# Mutating an antibody Fv against a DUF559 domain-containing protein

The target was a DUF559 domain-containing protein from a marine sediment metagenome.

Target sequence: MSKLSDEVYDKFREWYPHFTIRKEHYVNYKGSRLFFDFFIKELNLLIECQGQQHYEFNKHFHGDKLVFLDSKARDNLKIEYAEENRMALMLIRYNDKIEYRLMQSNIMKAILKVKLS

Starting Fv, numbered sequentially along each chain: VH: DVQLQESGPSLVKPSQTLSLTCSVTGDSIADEAWSWIRKFPGNRLEYMGYVFDDGNNFYNPSLKSRISITRDTSKNQYYLDLNSVTTEDTATYYCANAAPEYWGQGTLVTVSA VL: DIVLTQSPATLSVTPGNSVSLSCRASQSVSFQLHWYQQKSHESPRLLIKFISEKVSGIPSRFSGSGSGTDFTLSINSVETEDFGMYFCQQLNGLLPTFGGGTKLEIK

Computed backbone of the complex, before any changes:
Amino acid sequence: MSKLSDEVYDKFREWYPHFTIRKEHYVNYKGSRLFFDFFIKELNLLIECQGQQHYEFNKHFHGDKLVFLDSKARDNLKIEYAEENRMALMLIRYNDKIEYRLMQSNIMKAILKVKLS
Amino acid sequence: DVQLQESGPSLVKPSQTLSLTCSVTGDSIADEAWSWIRKFPGNRLEYMGYVFDDGNNFYNPSLKSRISITRDTSKNQYYLDLNSVTTEDTATYYCANAAPEYWGQGTLVTVSA
Amino acid sequence: DIVLTQSPATLSVTPGNSVSLSCRASQSVSFQLHWYQQKSHESPRLLIKFISEKVSGIPSRFSGSGSGTDFTLSINSVETEDFGMYFCQQLNGLLPTFGGGTKLEIK
């Protein structure tokens, strides 16, 4: 669990005390082991926290193309899994404000998008 | 603090297009889904539709051929166009986020000749 | 479309007494049922989301409950500031819909 995911967990536990929030939610999908930072069963909602290292590409590891491409492939599998299973998927970036209003809005957006797909 | 304010005409003639603007201050509209909701005389609320941050939208089927919701992130505004209005479109119009959780103050639009 | 039927249409209560407001859905609604308060000349105010989760700043006398098709907003020891319209709303179906409302008024 990253520092971002710890902060998110603490805030969501405070804001939604009646929901069950599973940490490190594991699925096996098309031969790959996928871990989501959180799963909230009551909302059928998967949550991924993406730290700054997720977006700081290439400069540090120009010879690490395979590691970067494998990371992108895993991200695509997670999106595909969520879509195939009609689960909402919420991404939280390292520079997002962890405020009740914005997180609630993002939860609702994720839920509404599932209904339209 | 996020604030929403509706603007536009308070009187529209039948068969014309009702055009409203929602101005959002205190945060960017770019990363949220936004909606229009109206309240008829008699206190009935109707969810009209919403637009996502990618520009895709959903419209209430009862309004589908008449409604358009668009946005302009450079102005931090989003818009309602309702075509071919009748007196039955007289209502207080609210902009809100899609949940909805926070609402504009509402603007009364009367449709009459 | 999911139709939400609120009852009673009007509920008269003496301050200090407790009340329950009913919202019945035409088909099952999961956790996506919310309650709003609207006072005269004001915009709707979200009170309860996801059936039972109070919005920050909402007094403890408000609570929500229910499941399936039957939902209840409860107000323990009604205060004079509580009079107004109350609406339920669902986001379970493709089209979000509101109930017809309950007017809470002084007896």
């Amino acid at each position: 669990m990253s520092k971002l995911s710890d902060e998110v967990y603490d805030k969501f536990r405070e804001w939604y005390p009646h929901f069950t929030i599973r940490k490190e939610h594991y699925v096996n999908y098309k031969g790959s082991r996928l871990f989501f930072d959180f799963f909230i069963k009551e909302l059928n909602l998967l949550i991924e926290c993406q730290g700054q290292q997720h977006y700081e590409f290439n400069k540090h590891f120009h010879g690490d193309k395979l590691v970067f491409l494998d990371s992108k492939a895993r991200d695509n599998l997670k999106i595909e899994y969520a879509e195939e299973n009609r689960m909402a998927l919420m991404l939280i970036r390292y520079n997002d404000k962890i405020e009740y209003r914005l997180m609630q809005s993002n939860i609702m957006k994720a839920i509404l998008k599932v209904k339209l797909s | 603090d996020v604030q929403l304010q509706e603007s536009g005409p308070s009187l529209v003639k039948p068969s014309q297009t009702l055009s409203l603007t929602c101005s959002v201050t205190g945060d960017s509209i770019a990363d949220e889904a936004w909606s229009w909701i109206r309240k008829f005389p008699g206190n009935r609320l109707e969810y009209m539709g919403y637009v996502f941050d990618d520009g895709n939208n959903f419209y209430n089927p009862s309004l589908k051929s008449r409604i358009s919701i668009t946005r302009d992130t450079s102005k931090n505004q989003y818009y309602l166009d309702l075509n071919s209005v009748t007196t039955e479109d007289t209502a207080t119009y609210y902009c809100a986020n899609a949940a909805p959780e926070y609402w504009g103050q509402g603007t009364l639009v009367t449709v009459s000749a | 479309d999911i139709v939400l039927t609120q009852s009673p249409a009007t509920l008269s209560v003496t301050p200090g007494n407790s009340v329950s407001l009913s919202c019945r859905a035409s088909q099952s609604v999961s956790f996506q049922l919310h309650w709003y308060q609207q006072k005269s000349h004001e915009s709707p105010r979200l009170l309860i989301k996801f059936i039972s989760e109070k919005v920050s700043g909402i007094p403890s006398r408000f609570s929500g409950s229910g499941s399936g098709t039957d939902f209840t907003l409860s107000i323990n020891s009604v205060e004079t500031e509580d009079f107004g319209m109350y609406f339920c709303q669902q986001l379970n179906g493709l089209l979000p819909t509101f109930g017809g409302g309950t007017k809470l008024e002084i007896k």

Every structure and binding outcome here was computed rather than measured.

## Light E53A/N92E

The first mutant, light E53A/N92E, showed no real change from the starting design in predicted binding. In CDR-L2, light E53 had rested against target H18, whereas alanine only grazed target W15 and P17. In CDR-L3, light E92 kept the asparagine's hydrogen bond to target K115, which used the backbone and so needed no particular side chain. The starting design remained the incumbent.

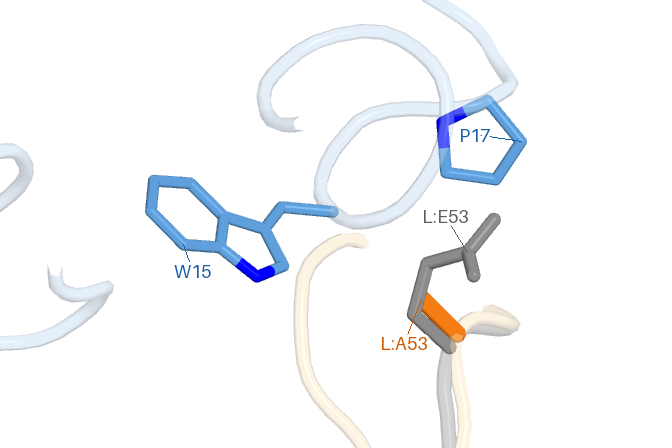
Light E53A near target W15 and P17, with the old binder laid onto the new pose, the old side chain gray, the new one orange and target residues blue. Each close-up shows one of several predicted models, with close polar atoms joined by dashes; the discussion ignores those that don't recur across predictions.

## Heavy D27S/F58W

The binder was changed by heavy D27S/F58W, with no net effect on predicted binding. Serine in CDR-H1 gave up the aspartate's salt bridge to target R101, while tryptophan in CDR-H2 leaned on target L116 as phenylalanine had. Either the salt bridge mattered little or the larger ring made up for it. Neither mutation was kept.

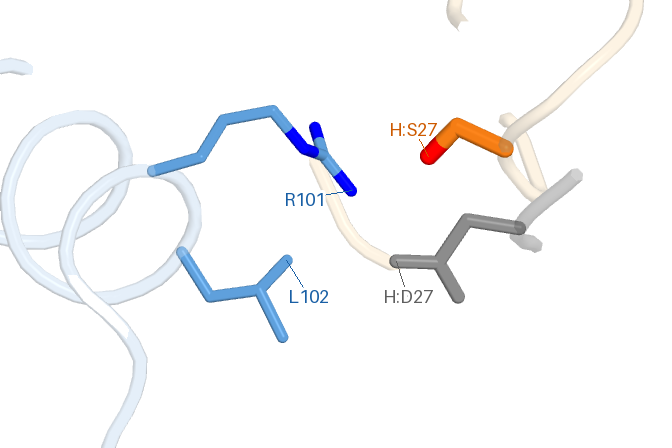
Heavy D27S beside target R101 and L102.

## Light F31E

The light F31E change hurt predicted binding. This CDR-L1 phenylalanine had lain against target F19 and E42, and with glutamate the complex could no longer be modelled reliably. Removing a ring and placing a negative charge beside target E42 were both plausible causes.

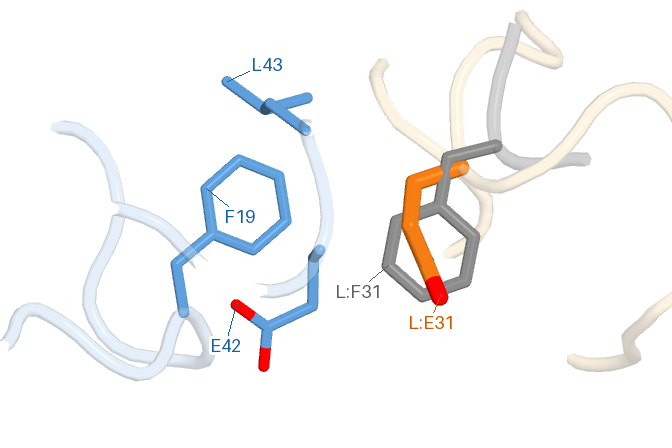
Light F31E with target F19, E42 and L43.

## Heavy N97L

Heavy N97L seemed to hurt, with weaker predicted binding than the incumbent and no trustworthy pose. The asparagine had made no consistent contact with the target, so lost contacts could not explain the result. Sitting at the base of CDR-H3, it may have helped shape the loop.

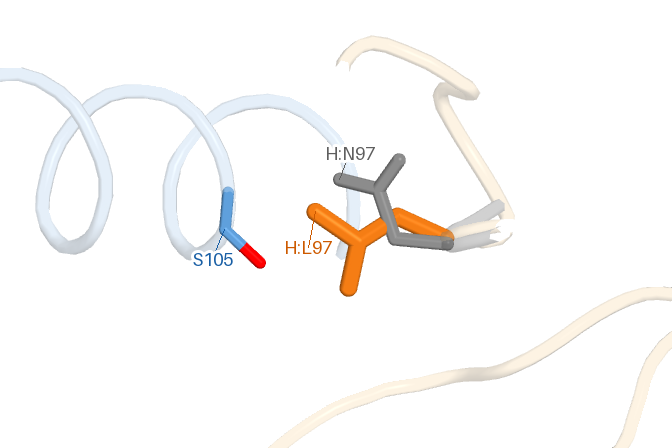
Heavy N97L near target S105, with the mutant laid onto the earlier design's pose.

## Heavy Y50N/F52V

Next came heavy Y50N/F52V, predicted to be a far looser binder than the incumbent. These CDR-H2 aromatics had covered a stretch of target helix: heavy Y50 met L112 and L116, and heavy F52 met the same leucines plus K109 and K113. With both shrunk, no convincing binding mode emerged. The pair probably left too much greasy surface uncovered, though the blame could not be divided between them.

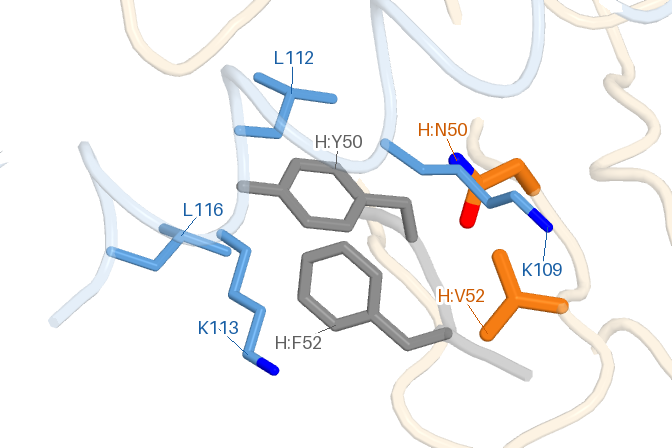
Heavy Y50N/F52V facing target K109, L112, K113 and L116.

## Heavy A33V/light F31Y

Heavy A33V/light F31Y brought a large predicted improvement over the incumbent. In CDR-H1, alanine had only brushed target K109, and the bulkier valine settled against it. Light Y31 stayed against target E42 but no longer lay on F19. Elsewhere, light E53 gained a hydrogen bond to the backbone of target H18.

Valine may have filled a gap, and a ring with a polar tip may have suited the acidic neighbor better. Neither mutation was tested alone, and both were carried into the new incumbent.

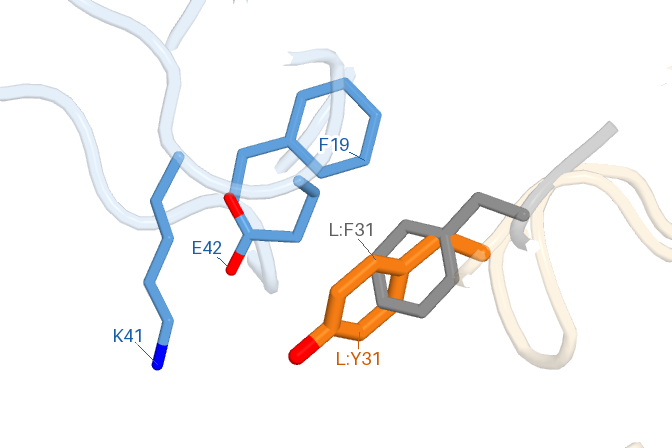
Light F31Y with target F19, K41 and E42.

## Light E53N

The binder was then changed by light E53N, and predicted binding improved. In the incumbent, the glutamate had touched target Y16, H18 and F19, hydrogen bonding to both the side chain and backbone of H18. Asparagine kept the Y16 contact and the bond to the H18 backbone. Its neighbor, light S52, gained a backbone hydrogen bond with target H18, and heavy E101 gained a hydrogen bond to target Y100.

A shorter, neutral amide may have fitted this target loop without the cost of burying a charge. The mutant became the incumbent.

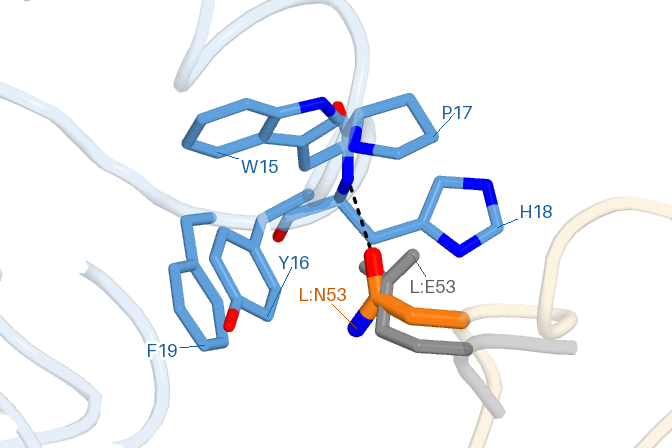
Light E53N along the target segment from W15 to F19.

## Light S52H/N92Q

The light S52H/N92Q change was about neutral for predicted binding. Histidine still touched target H18 but lost the serine's hydrogen bonds to it. Light Q92 held the backbone bond to target K115, just as asparagine and glutamate had. Both positions appeared to have some latitude, and the incumbent stayed.

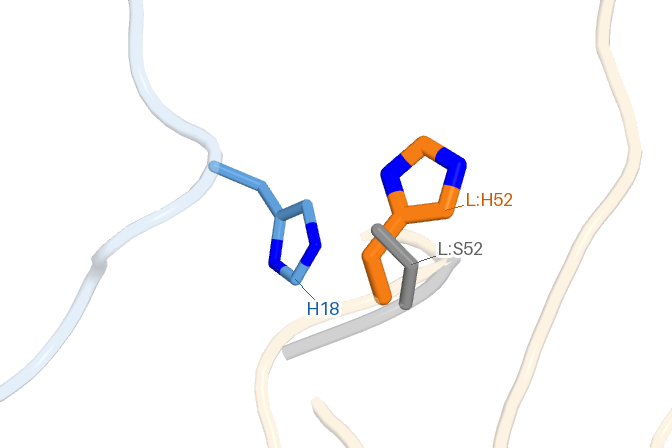
Light S52H next to target H18.

## Light Y31M

Light Y31M seemed to hurt, lowering predicted binding. Methionine still reached target E42, but light S52 lost its close fit and backbone bond with target H18. A flexible chain may have braced this edge of the interface less well than tyrosine's flat ring and hydroxyl. Tyrosine was retained.

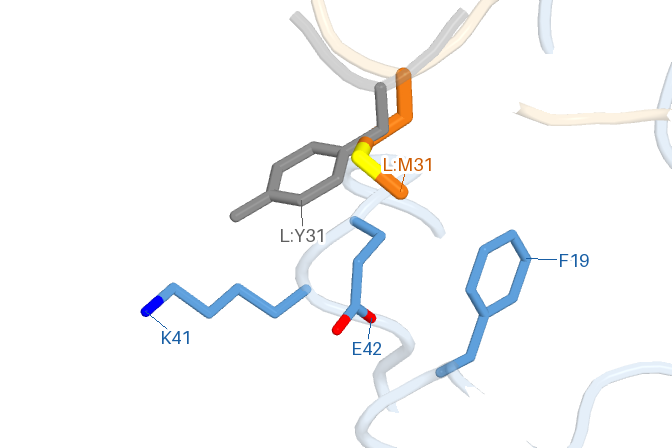
Light Y31M with target F19, K41 and E42.

## Light N53T

Light N53T gave a binder predicted to be looser than the incumbent. Threonine only skimmed target W15, Y16 and H18, without the asparagine's bond to the H18 backbone, and light S52 lost its hold on H18 too. Being small and polar was evidently not enough: the branched threonine probably lacked the amide's reach and geometry.

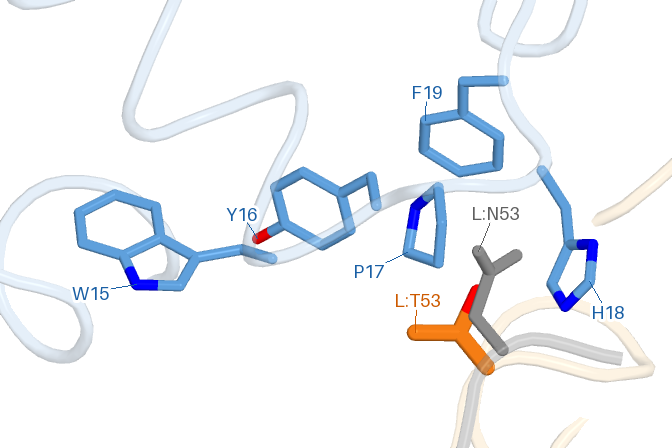
Light N53T along the target segment from W15 to F19.

## Heavy A99S

Heavy A99S was a predicted improvement on the incumbent, and replaced it. In CDR-H3, alanine had lightly touched target Q104 and M108, and serine made only glancing contact with M108. Light K49, a framework residue, gained a hydrogen bond to target Q104 while easing away from Y16 and Y100, and light S52 lost its backbone bond with target H18. These contacts did not clearly explain the gain.

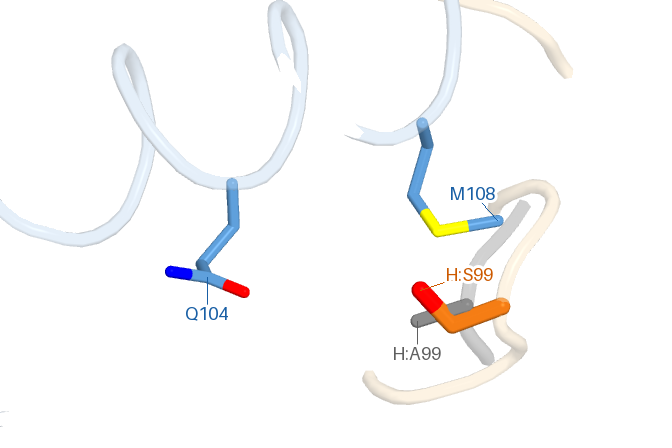
Heavy A99S near target Q104 and M108.

## Heavy F52D/light P96F

The binder was changed by heavy F52D/light P96F, and the predicted result was stronger binding. Aspartate abandoned the phenylalanine's contacts with target K109, L112, K113 and L116 and made no lasting ones of its own. In CDR-L3, however, phenylalanine reached target L112, where proline had made no consistent contact. Heavy Y50 also picked up target L116, heavy A98 met target M108, and light Q32 bonded to the backbone of target E42.

In effect, a light-chain ring took over at target L112, while the aspartate may have complemented the nearby lysines from a distance. Heavy F52 was thus dispensable in this setting, with heavy Y50 still present. Both mutations joined the incumbent, their separate contributions unknown.

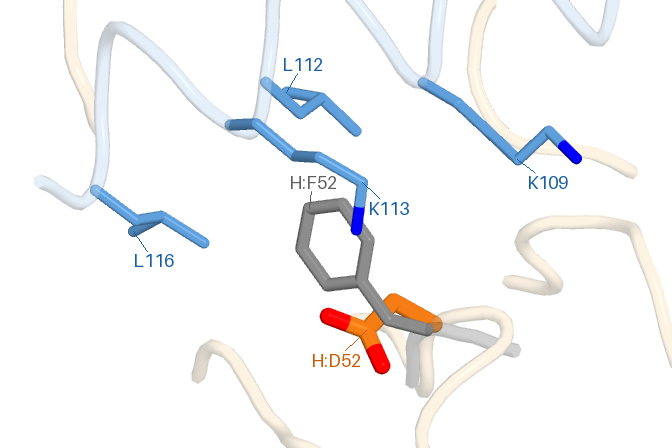
Heavy F52D facing target K109, L112, K113 and L116.

## Heavy S99D

The heavy S99D change was neutral for predicted binding. Aspartate sat more firmly against target M108 than serine had, and heavy E32 gained a hydrogen bond to target S105. Placing a charge against methionine may have cancelled the benefit of closer contact. Serine stayed.

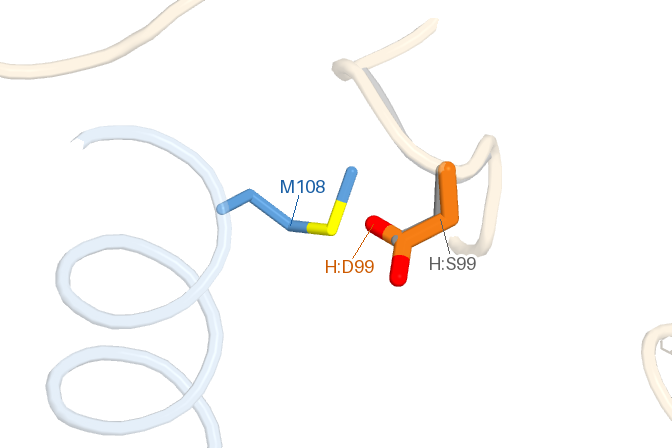
Heavy S99D beside target M108.

## Heavy Y102T/light N53R

Heavy Y102T/light N53R seemed to hurt badly, with much weaker predicted binding and no dependable model of the complex. The mutations removed both the CDR-H3 ring that had lain against target R101 and the amide that had engaged target Y16 and the H18 backbone. Arginine may also have been too long for that spot. Either mutation, or both, could have been responsible.

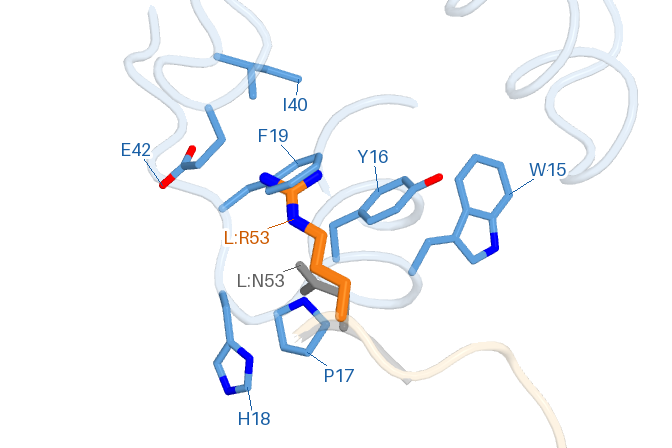
Light N53R near target W15 to F19, I40 and E42, with the mutant laid onto the earlier design's pose.

## Heavy E101Y/light Y31W

Heavy E101Y/light Y31W was predicted to bind far more loosely than the incumbent. In CDR-H3, the glutamate had touched and hydrogen bonded to target Y100, whereas tyrosine merely grazed target Q104. Light W31 contacted target F19 as well as E42, but heavy V2, D27 and E32 each lost an interaction with target R101. The two larger rings may have nudged the Fv out of position, although neither could be singled out.

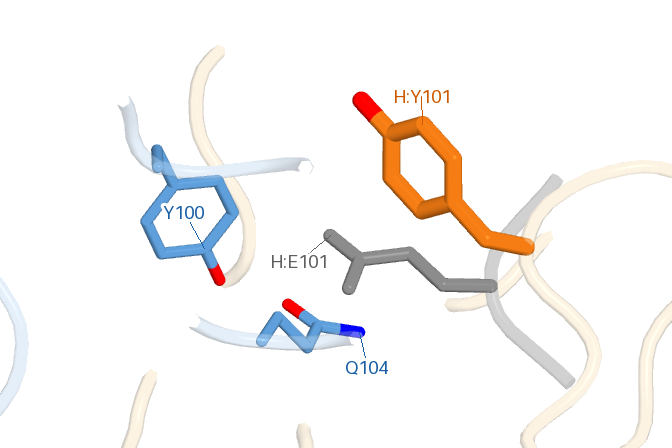
Heavy E101Y with target Y100 and Q104.

## Heavy A98N/Y102G

Heavy A98N/Y102G was a large predicted regression from the incumbent. Heavy A98 had nestled against target M108, while asparagine turned to target Q104 and S105. Glycine left nothing to replace the tyrosine against target R101. CDR-H1 contacts shifted as well, with heavy D31 losing its backbone bond to target K109 and heavy V33 moving from target L112 to M108.

Both mutants that removed heavy Y102 fared very poorly, suggesting that its ring mattered, but each carried a second mutation.

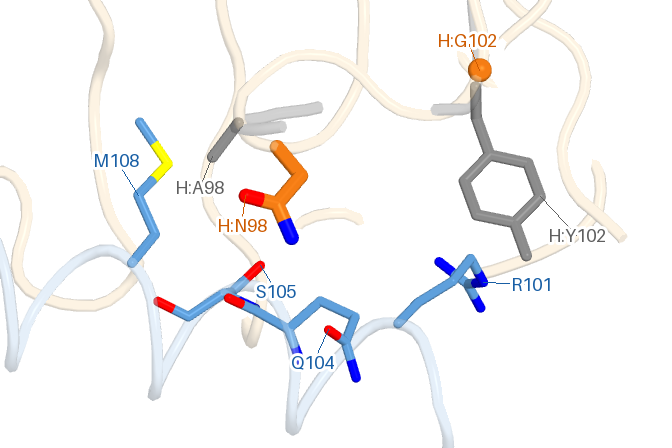
Heavy A98N/Y102G with target R101, Q104, S105 and M108, with the old binder laid onto the new pose.

## Heavy Y50R/light Y31L

The binder was changed by heavy Y50R/light Y31L, and predicted binding weakened. Arginine kept the tyrosine's contact with target L112 but not L116, and brought positive charge to a lysine-rich helix. Light L31 still touched target E42, yet light Q32 lost its bond to the E42 backbone and light L91 lost its backbone bond to target K115. Either substitution might have been a poor stand-in for tyrosine, and neither was kept.

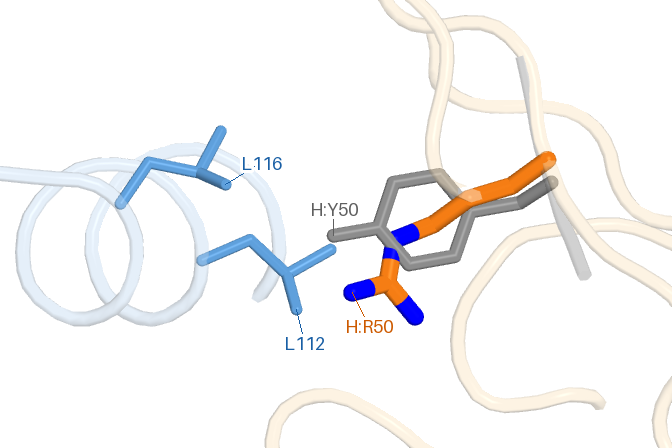
Heavy Y50R facing target L112 and L116.

## The resulting design

The best design carried heavy A33V/F52D/A99S and light F31Y/E53N/P96F. It was predicted to bind far better than the starting Fv, with a confidently modelled interface.

Final sequence: VH: DVQLQESGPSLVKPSQTLSLTCSVTGDSIADEVWSWIRKFPGNRLEYMGYVDDDGNNFYNPSLKSRISITRDTSKNQYYLDLNSVTTEDTATYYCANASPEYWGQGTLVTVSA VL: DIVLTQSPATLSVTPGNSVSLSCRASQSVSYQLHWYQQKSHESPRLLIKFISNKVSGIPSRFSGSGSGTDFTLSINSVETEDFGMYFCQQLNGLLFTFGGGTKLEIK

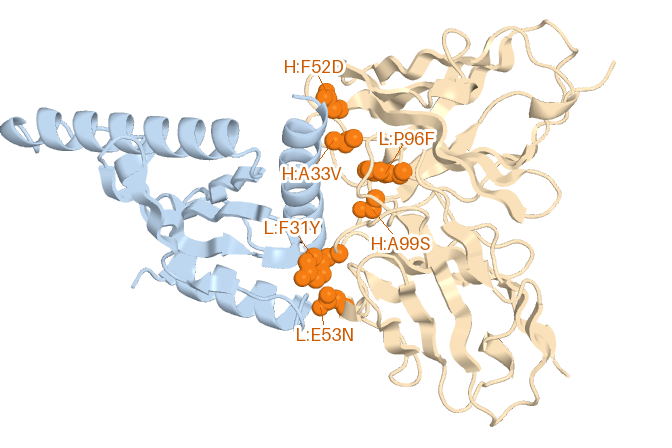
The whole final complex, with the target pale blue, the binder pale orange and side chains that differ from the start shown as orange spheres.

## What this target wants from a binder

The predictions favored hydrophobic cover for the target helix bearing M108, L112 and L116. In the best design this came from a small alanine at heavy 98, valine at heavy 33, and aromatics at heavy 50 and light 96. Acidic residues lined the basic positions nearby: heavy D53 and D54 paired with the patch formed by target K109 and K113, and heavy D27 and E32 with target R101. Tyrosine at heavy 102, against target R101, and glutamate at heavy 101, bonded to target Y100, also looked worth keeping, though both were only tested in double mutants.

On the light chain, the models favored tyrosine at position 31 against target E42 and asparagine at 53 to bond with the target H18 backbone, alongside light F50 on target Y16, F19 and L43. Light 92 held target K115 through the backbone and appeared tolerant of different polar side chains. At heavy 99, serine did better than alanine, and aspartate did about as well as serine.

The predictions argued against glutamate or methionine at light 31, threonine at light 53 and leucine at heavy 97. They also disfavored shrinking both CDR-H2 aromatics with nothing to replace them and, less certainly, arginine at heavy 50 or light 53.